Side-chain replacements in an antibody Fv modelled against a bacterial response regulator

The target is a response regulator from Pseudomonadota, and the sequence used may represent only one domain of the protein. The site considered here comprises part of a helix and the neighbouring loops.

Target sequence: MNATSSPRQDRIVVVDDDARIRDLLRRYLTQEGFDVLLAEDAKALARLQTRETIDLIVLDLMLPGKDGLSICR

Starting heavy-chain and light-chain variable domains: VH: QVQLLQSGAELVRPGSSVKISCKASGYTFTSDLIHWVKQRPGQGLEWIGQILPSRGFTHYNGNFRDKATLTADKSSSTAYMHLSSLTSEDSAVYFCARLYTVKDPRSYWGQGTLVTVSA VL: DIQMTQSPASLSVSVGETVTITCRASENIDDQLIWYQQKQGKSPQLLVYAASKLADGVPSRFSGSGSGTQYSLKINSLQSEDFGSYYCQHSENWPLTFGAGTKLEIK

Modelled complex:
């Protein structure tokens, strides 16, 4: 255990136009130890990218069912 | 206390290059974006670009894409801006800045670095 | 690119007066507007973020307002330390752009 920069949570932005899916993923990813931001569309995402630290972007999940999560950087 | 401390003034010749440093202290360097801004004498402010030091992700103003290169060194908590092929139009004060975020609605600016390009 | 049109370019006013500076965006920026104060020879300092939220330590005589494409910074009961330049900036999308600035001179 050596000196490193201060630890921080990885920050994920969930991009989806459905507020229920955004809230579901926020709760799930928060339980998994991530700091979560929400964006309803590409415009909201771009706005966040100009100001907020973002480690990973989870794009609009076009799922007919709830098969899983896709993560895109 | 959060500080961004920039390297000192530069007097350089046309066609050369310069590298400006911006050392962060008092917060986790890798947690926030670092922005760079140009201010020519008697003129307003122009955004150059941004870097996320933890990942090295950058985005540039198109006007600076062939002029400026942003990098960061996590081990020294220092961001850098390299300016190439200098002309008199590049003579300006250059700032590094951390803009407000959701978590910390404060803004921190370096003191500025004067670059003078003179024949 | 989103253009920011700031007016007036300069003002000369007396201590105690009220000043309004305006900033117009070429497209909707959804309150993603920042106001800075810059004293001669110094770096910019945050006054207002998110169009209307006052930054820590900024006197209550400053206020921001507006929405959509039209925004304003108001300084009530101007003080001698308020002279300098003022800039708006949007953070809606890349590239970030600034207004041309307003130089506030105290008579």
């Amino acid at each position: 255990m050596n000196a490193t920069s201060s630890p921080r949570q990885d920050r994920i932005v969930v991009v989806d136009d459905d507020a229920r899916i955004r809230d579901l993923l926020r709760r799930y990813l928060t339980q998994e130890g991530f700091d979560v931001l929400l964006a309803e569309d590409a415009k909201a995402l771009a706005r966040l990218q100009t100001r907020e630290t973002i480690d990973l972007i989870v794009l609009d999940l076009m799922l007919p069912g709830k098969d899983g999560l896709s993560i895109c950087r | 206390q959060v500080q961004l401390l920039q390297s000192g003034a530069e007097l350089v010749r046309p066609g050369s290059s310069v590298k400006i440093s911006c050392k962060a202290s008092g917060y986790t360097f890798t947690s926030d974006l670092i922005h760079w801004v140009k201010q020519r004498p008697g003129q307003g402010l122009e955004w150059i670009g941004q870097i996320l030091p933890s990942r090295g992700f950058t985005h540039y103003n198109g006007n600076f894409r062939d002029k400026a290169t942003l990098t960061a060194d996590k081990s020294s908590s220092t961001a850098y801006m390299h300016l190439s092929s200098l002309t008199s139009e590049d003579s300006a004060v250059y700032f590094c800045a951390r803009l407000y975020t959701v978590k910390d609605p404060r803004s921190y600016w370096g003191q500025g670095t004067l670059v003078t390009v003179s024949a | 690119d989103i253009q920011m049109t700031q007016s007036p370019a300069s003002l000369s006013v007396s201590v105690g007066e009220t000043v309004t500076i305006t900033c117009r965006a070429s497209e909707n920026i959804d309150d993603q507007l920042i106001w800075y104060q810059q004293k001669q020879g110094k770096s910019p300092q945050l006054l207002v973020y998110a169009a209307s939220k006052l930054a820590d330590g900024v006197p209550s005589r400053f206020s921001g307002s507006g929405s959509g494409t039209q925004y304003s910074l108001k300084i009530n009961s101007l003080q001698s330390e308020d002279f300098g330049s003022y800039y708006c900036q949007h953070s809606e999308n890349w590239p970030l752009t600034f207004g041309a600035g307003t130089k506030l001179e105290i008579k």

Numbering runs sequentially along each chain. On the target, Lys43, Ala46, Arg47, Gln49 and Thr50 form the helical part of the site, while Arg8, Asp10 and Arg51 through Asp55 lie in loops. Every structure and binding effect described here is a computed estimate, and none has been measured. The starting design, which cannot be placed on the target with confidence, is the initial running best.

The first trial makes the heavy-chain replacements Asp32Asn/Arg55Thr, in CDR-H1 and CDR-H2, where neither original residue has an assignable contact. The pair is expected to leave the strength of the complex about unchanged. Removing these two charges leaves the pose uncertain, and the starting design is kept.

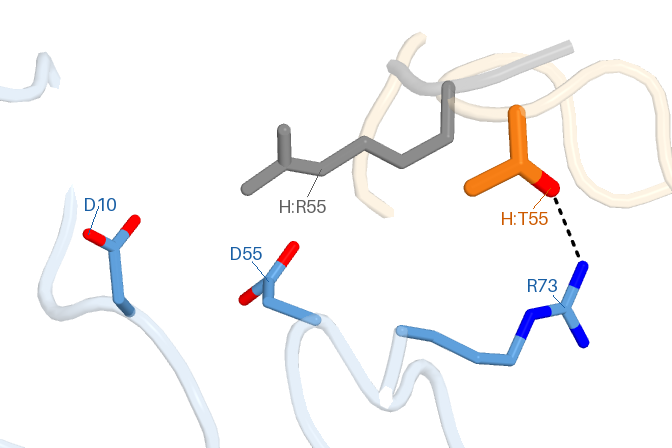
Heavy-chain Arg55Thr with target Asp10, Asp55 and Arg73, showing the old side chain in gray, the new one in orange and target residues in blue. Dashes in these pictures mark polar contacts in a single prediction; the text goes by what most predictions agree on, which may be fewer bonds.

Light-chain Glu92Ile alters a CDR-L3 residue whose partners are likewise undefined. The predicted effect on binding is destabilizing. An acid gives way to a branched hydrocarbon, but without a reliable pose the loss cannot be traced to a contact.

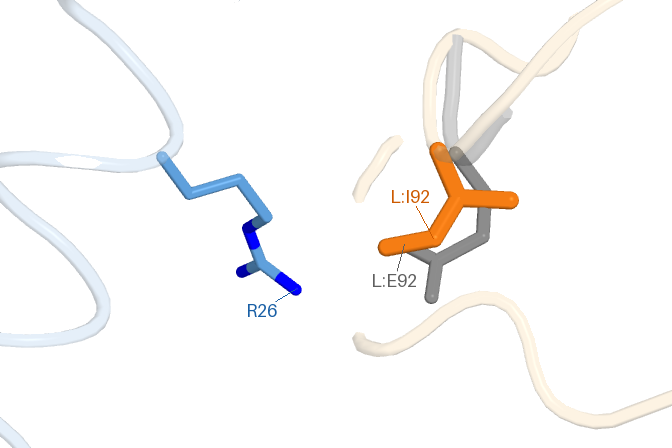
Light-chain Glu92Ile with target Arg26, the old binder superimposed on the new pose.

Heavy-chain Gln50Asn, in CDR-H2, is combined with light-chain Leu96Gln, in CDR-L3, again without known contacts. In predicted binding, this variant underperforms the running best. Its placement remains doubtful, and the effects of shortening one side chain and making the other polar cannot be separated.

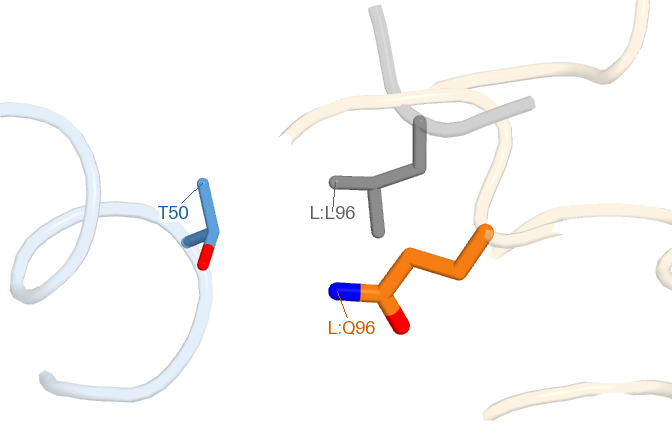
Light-chain Leu96Gln with target Thr50.

Heavy-chain Arg55Tyr is paired with light-chain Trp94Asn in CDR-L3, both at positions with no established partner. The binder is now predicted to bind less readily. No dependable pose emerges to explain why.

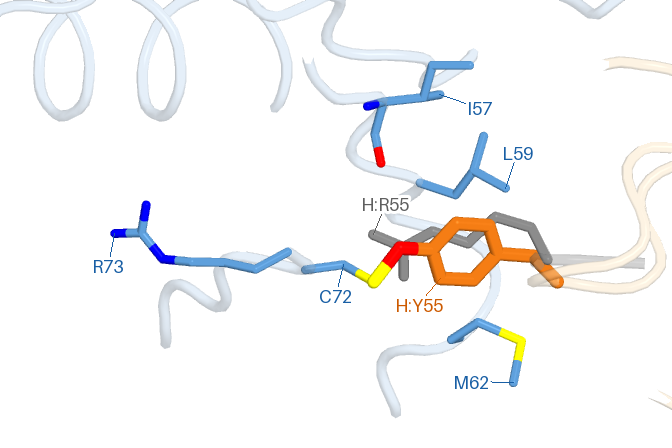
Heavy-chain Arg55Tyr with target Ile57, Leu59, Met62, Cys72 and Arg73, the old binder superimposed on the new pose.

Light-chain Ser91Asp/Trp94Leu changes two CDR-L3 residues that so far have no assignable contacts. The pair is expected to strengthen the complex and enters the running best. The pose is now well defined: light-chain Asp91 forms a salt bridge with target Arg51 and a backbone hydrogen bond with target Thr50, against which light-chain Leu94 packs. An acid facing arginine and a smaller hydrophobe beside threonine plausibly anchor the loop, although their separate contributions are unknown.

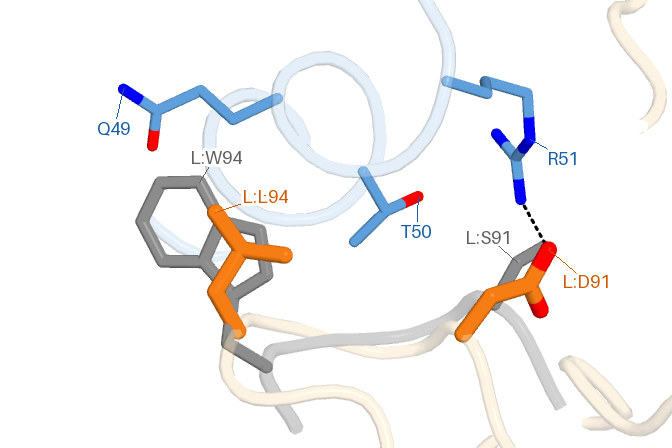
Light-chain Ser91Asp/Trp94Leu with target Gln49, Thr50 and Arg51.

The next trial combines heavy-chain Tyr100Phe, in CDR-H3, with light-chain Asp91Glu. The tyrosine hydrogen-bonds to target Arg51, and the aspartate engages target Thr50 and Arg51. The combination is computed to destabilize binding. Phenylalanine packs against the arginine without a hydrogen bond, while glutamate retains both of the aspartate's interactions. The longer acid may fit less comfortably, but the trial isolates neither replacement.

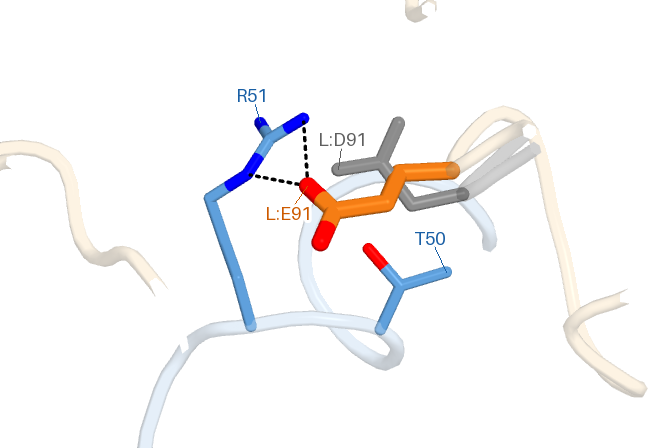
Light-chain Asp91Glu with target Thr50 and Arg51.

Heavy-chain Ser31Asp replaces a CDR-H1 residue that only grazes target Arg8 and Thr53. Predicted binding parallels that of the running best, which is retained. The aspartate packs against target Arg8 and forms a salt bridge with it, but heavy-chain Leu33 loses its packing on target Glu52. The gain and the loss may cancel.

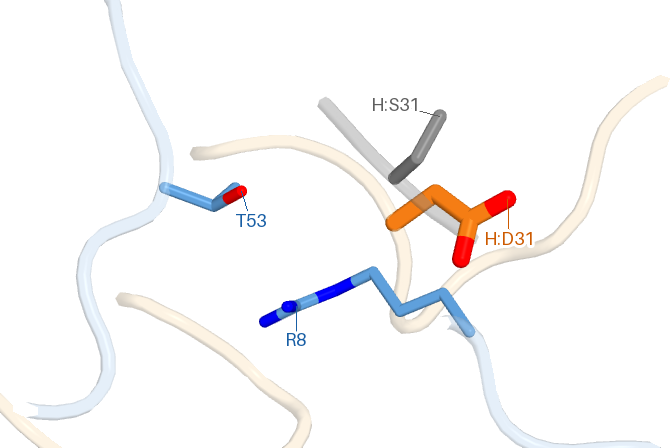
Heavy-chain Ser31Asp with target Arg8 and Thr53.

Heavy-chain Ser31Leu/Leu33Ile alters the same serine together with the leucine that rests on target Arg51 and Glu52. The variant is predicted to bind less readily, and its pose becomes uncertain. Extra bulk at the first position or branching nearer the backbone at the second could disturb the fit of CDR-H1.

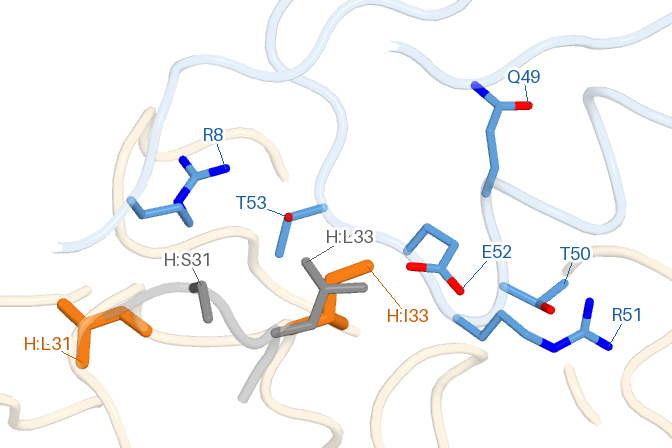
Heavy-chain Ser31Leu/Leu33Ile with target Arg8 and Gln49 through Thr53.

Heavy-chain Asp32Tyr changes a residue in marginal contact with target Thr53. The replacement is expected to strengthen the complex and is carried forward. The tyrosine's own contact is equally marginal, but heavy-chain Leu33 now also packs on target Thr53, and light-chain Asp91 gains a backbone hydrogen bond with target Arg51. The benefit therefore seems indirect, perhaps because the ring helps to seat the loop.

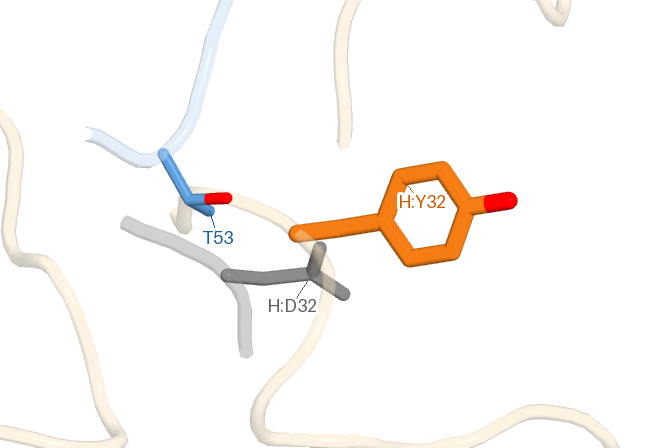
Heavy-chain Asp32Tyr with target Thr53.

Heavy-chain Val102Ala shortens a CDR-H3 residue that brushes target Arg51 and Glu52. The predicted effect on binding is about neutral, so valine stays. Alanine makes a backbone hydrogen bond with target Glu52, while the one between light-chain Asp91 and target Arg51 disappears, suggesting an even exchange.

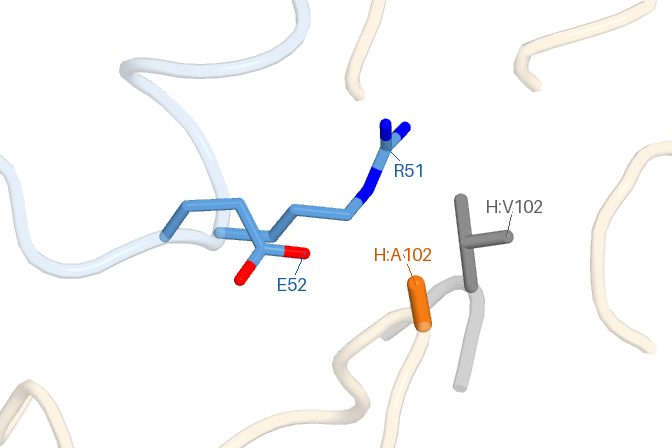
Heavy-chain Val102Ala with target Arg51 and Glu52.

Light-chain Asn28Lys alters a CDR-L1 residue lying just within reach of target Lys43. The variant roughly matches the running best in predicted binding and is not adopted. The new lysine has no persistent target contact, so this position is probably too peripheral for the added charge to matter much.

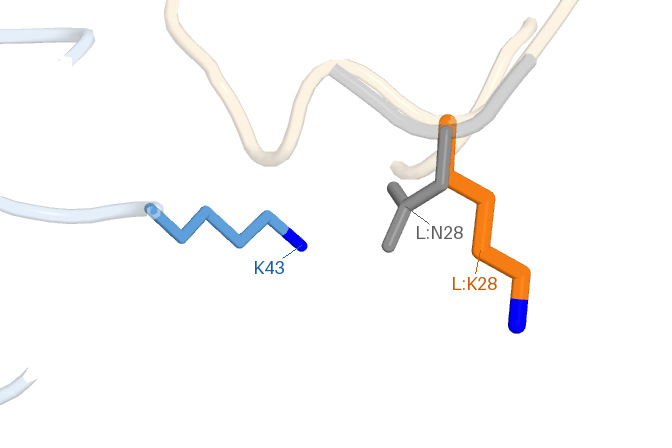
Light-chain Asn28Lys with target Lys43.

Heavy-chain Leu52Asn, in CDR-H2, is made with light-chain Leu94Pro. The two leucines pack on target Thr53 and Thr50, respectively. The binder is now predicted to bind far less readily. Both packing contacts nevertheless persist, and the asparagine adds a hydrogen bond to the backbone of target Ile54. Heavy-chain Ser31 and Ser54 gain hydrogen bonds with target Thr53 and Asp55, and heavy-chain Leu33 reaches target Thr50, although light-chain Asp91 loses its backbone bond with target Arg51. These contacts hardly explain so large a loss, which might instead reflect the cost of burying an amide or constraining CDR-L3 with proline.

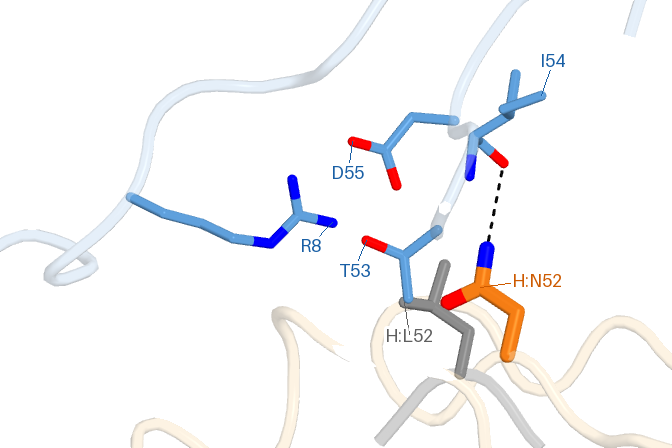
Heavy-chain Leu52Asn with target Arg8, Thr53, Ile54 and Asp55.

Heavy-chain Tyr100Pro replaces a ring that, in the running best, now packs against target Arg51. It is expected to strengthen the complex and is retained. Proline scarcely reaches the arginine, but heavy-chain Val102 now packs on target Glu52, and heavy-chain Lys103 no longer sits close to the like charge of target Arg11. Light-chain Glu92 loses its packing on target Arg47. Proline may hold CDR-H3 in a more suitable shape, with the relief of repulsion outweighing the lost packing.

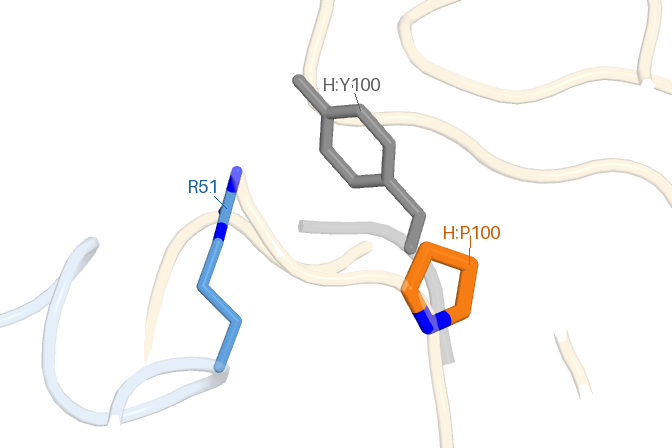
Heavy-chain Tyr100Pro with target Arg51.

Light-chain Gln32Glu changes a CDR-L1 residue that packs on target Arg47 and hydrogen-bonds to target Arg51. The computed effect on binding is about neutral, and glutamine is kept. Glutamate preserves the packing and turns the hydrogen bond into a salt bridge, while light-chain Glu92 regains its packing on target Arg47. With light-chain Asp91 already paired to target Arg51, a second acid may barely repay the cost of shedding its water.

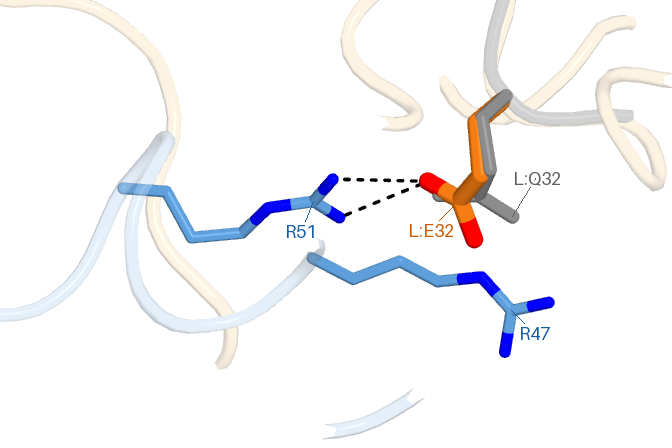
Light-chain Gln32Glu with target Arg47 and Arg51.

Heavy-chain Leu33Ser replaces a side chain that lies across target Arg51, Glu52 and Thr53. In predicted binding, the variant falls far below the running best. Serine retains only faint contact with target Glu52 and Thr53. The leucine probably supplies important nonpolar cover for the carbon-rich portions of these polar residues, which a small hydroxyl side chain cannot provide.

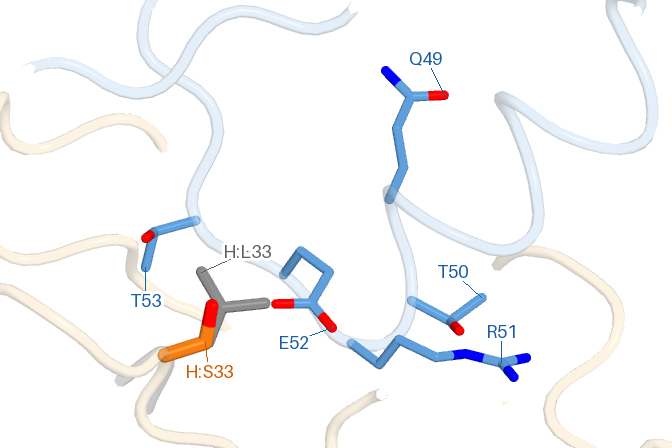
Heavy-chain Leu33Ser with target Gln49 through Thr53.

Heavy-chain Gln50Asp alters a residue that hydrogen-bonds to the backbone of target Gln49. The binder is predicted to bind less readily. Aspartate loses that bond and makes only slight contact, probably because it is shorter and lacks the amide donor. A need for reach would also fit the earlier result with asparagine, although that variant carried a second replacement.

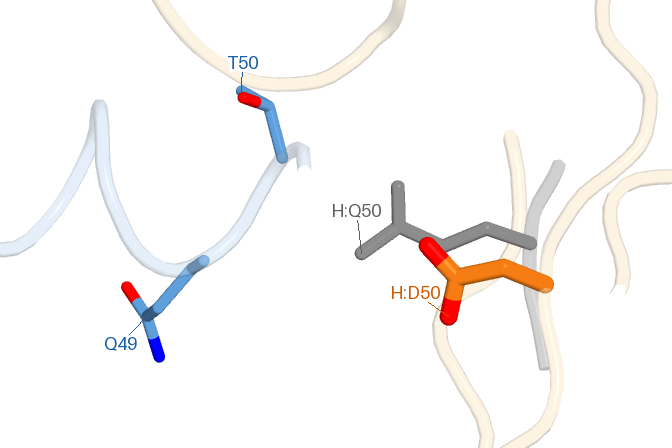
Heavy-chain Gln50Asp with target Gln49 and Thr50.

The best design overall carries heavy-chain Asp32Tyr/Tyr100Pro and light-chain Ser91Asp/Trp94Leu. It has a confidently modelled interface and is predicted to bind far better than the starting design.

Final sequences: VH: QVQLLQSGAELVRPGSSVKISCKASGYTFTSYLIHWVKQRPGQGLEWIGQILPSRGFTHYNGNFRDKATLTADKSSSTAYMHLSSLTSEDSAVYFCARLPTVKDPRSYWGQGTLVTVSA VL: DIQMTQSPASLSVSVGETVTITCRASENIDDQLIWYQQKQGKSPQLLVYAASKLADGVPSRFSGSGSGTQYSLKINSLQSEDFGSYYCQHDENLPLTFGAGTKLEIK

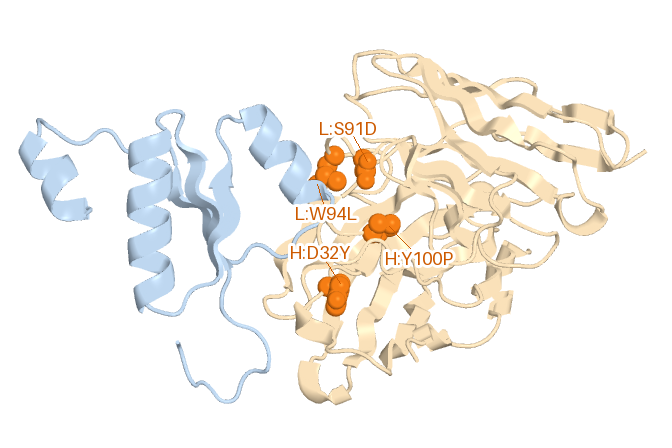
The final complex, with the target in pale blue, the binder in pale orange and side chains that differ from the start as orange spheres.

Against this target, the predictions favor nonpolar packing along Thr50 to Thr53, accompanied by acids facing the nearby basic residues. Heavy-chain Leu33 has the clearest individual support, while heavy-chain Leu52 and light-chain Leu94 and Leu96 cover the two target threonines. Light-chain Asp91 pairs with target Arg51, light-chain Asp30 with target Arg47, and light-chain Glu92 with both target Lys43 and Arg47. Heavy-chain position 50 appears to need a long hydrogen-bond donor such as glutamine. At the other end of the modelled site, heavy-chain Arg55 forms salt bridges with target Asp10 and Asp55, heavy-chain Phe57 packs on target Asp55, and heavy-chain Thr30 and Ser54 hydrogen-bond to target Arg8, although none of these four is tested alone.

The predictions also favor tyrosine at heavy-chain position 32 and proline at heavy-chain position 100, apparently for their influence on neighbouring residues. They give little reason to add further acids opposite target Arg8 or Arg51. They argue against a small polar residue in place of heavy-chain Leu33, a short acid in place of heavy-chain Gln50, a hydrophobe in place of light-chain Glu92, and the combination of heavy-chain Asn52 with light-chain Pro94.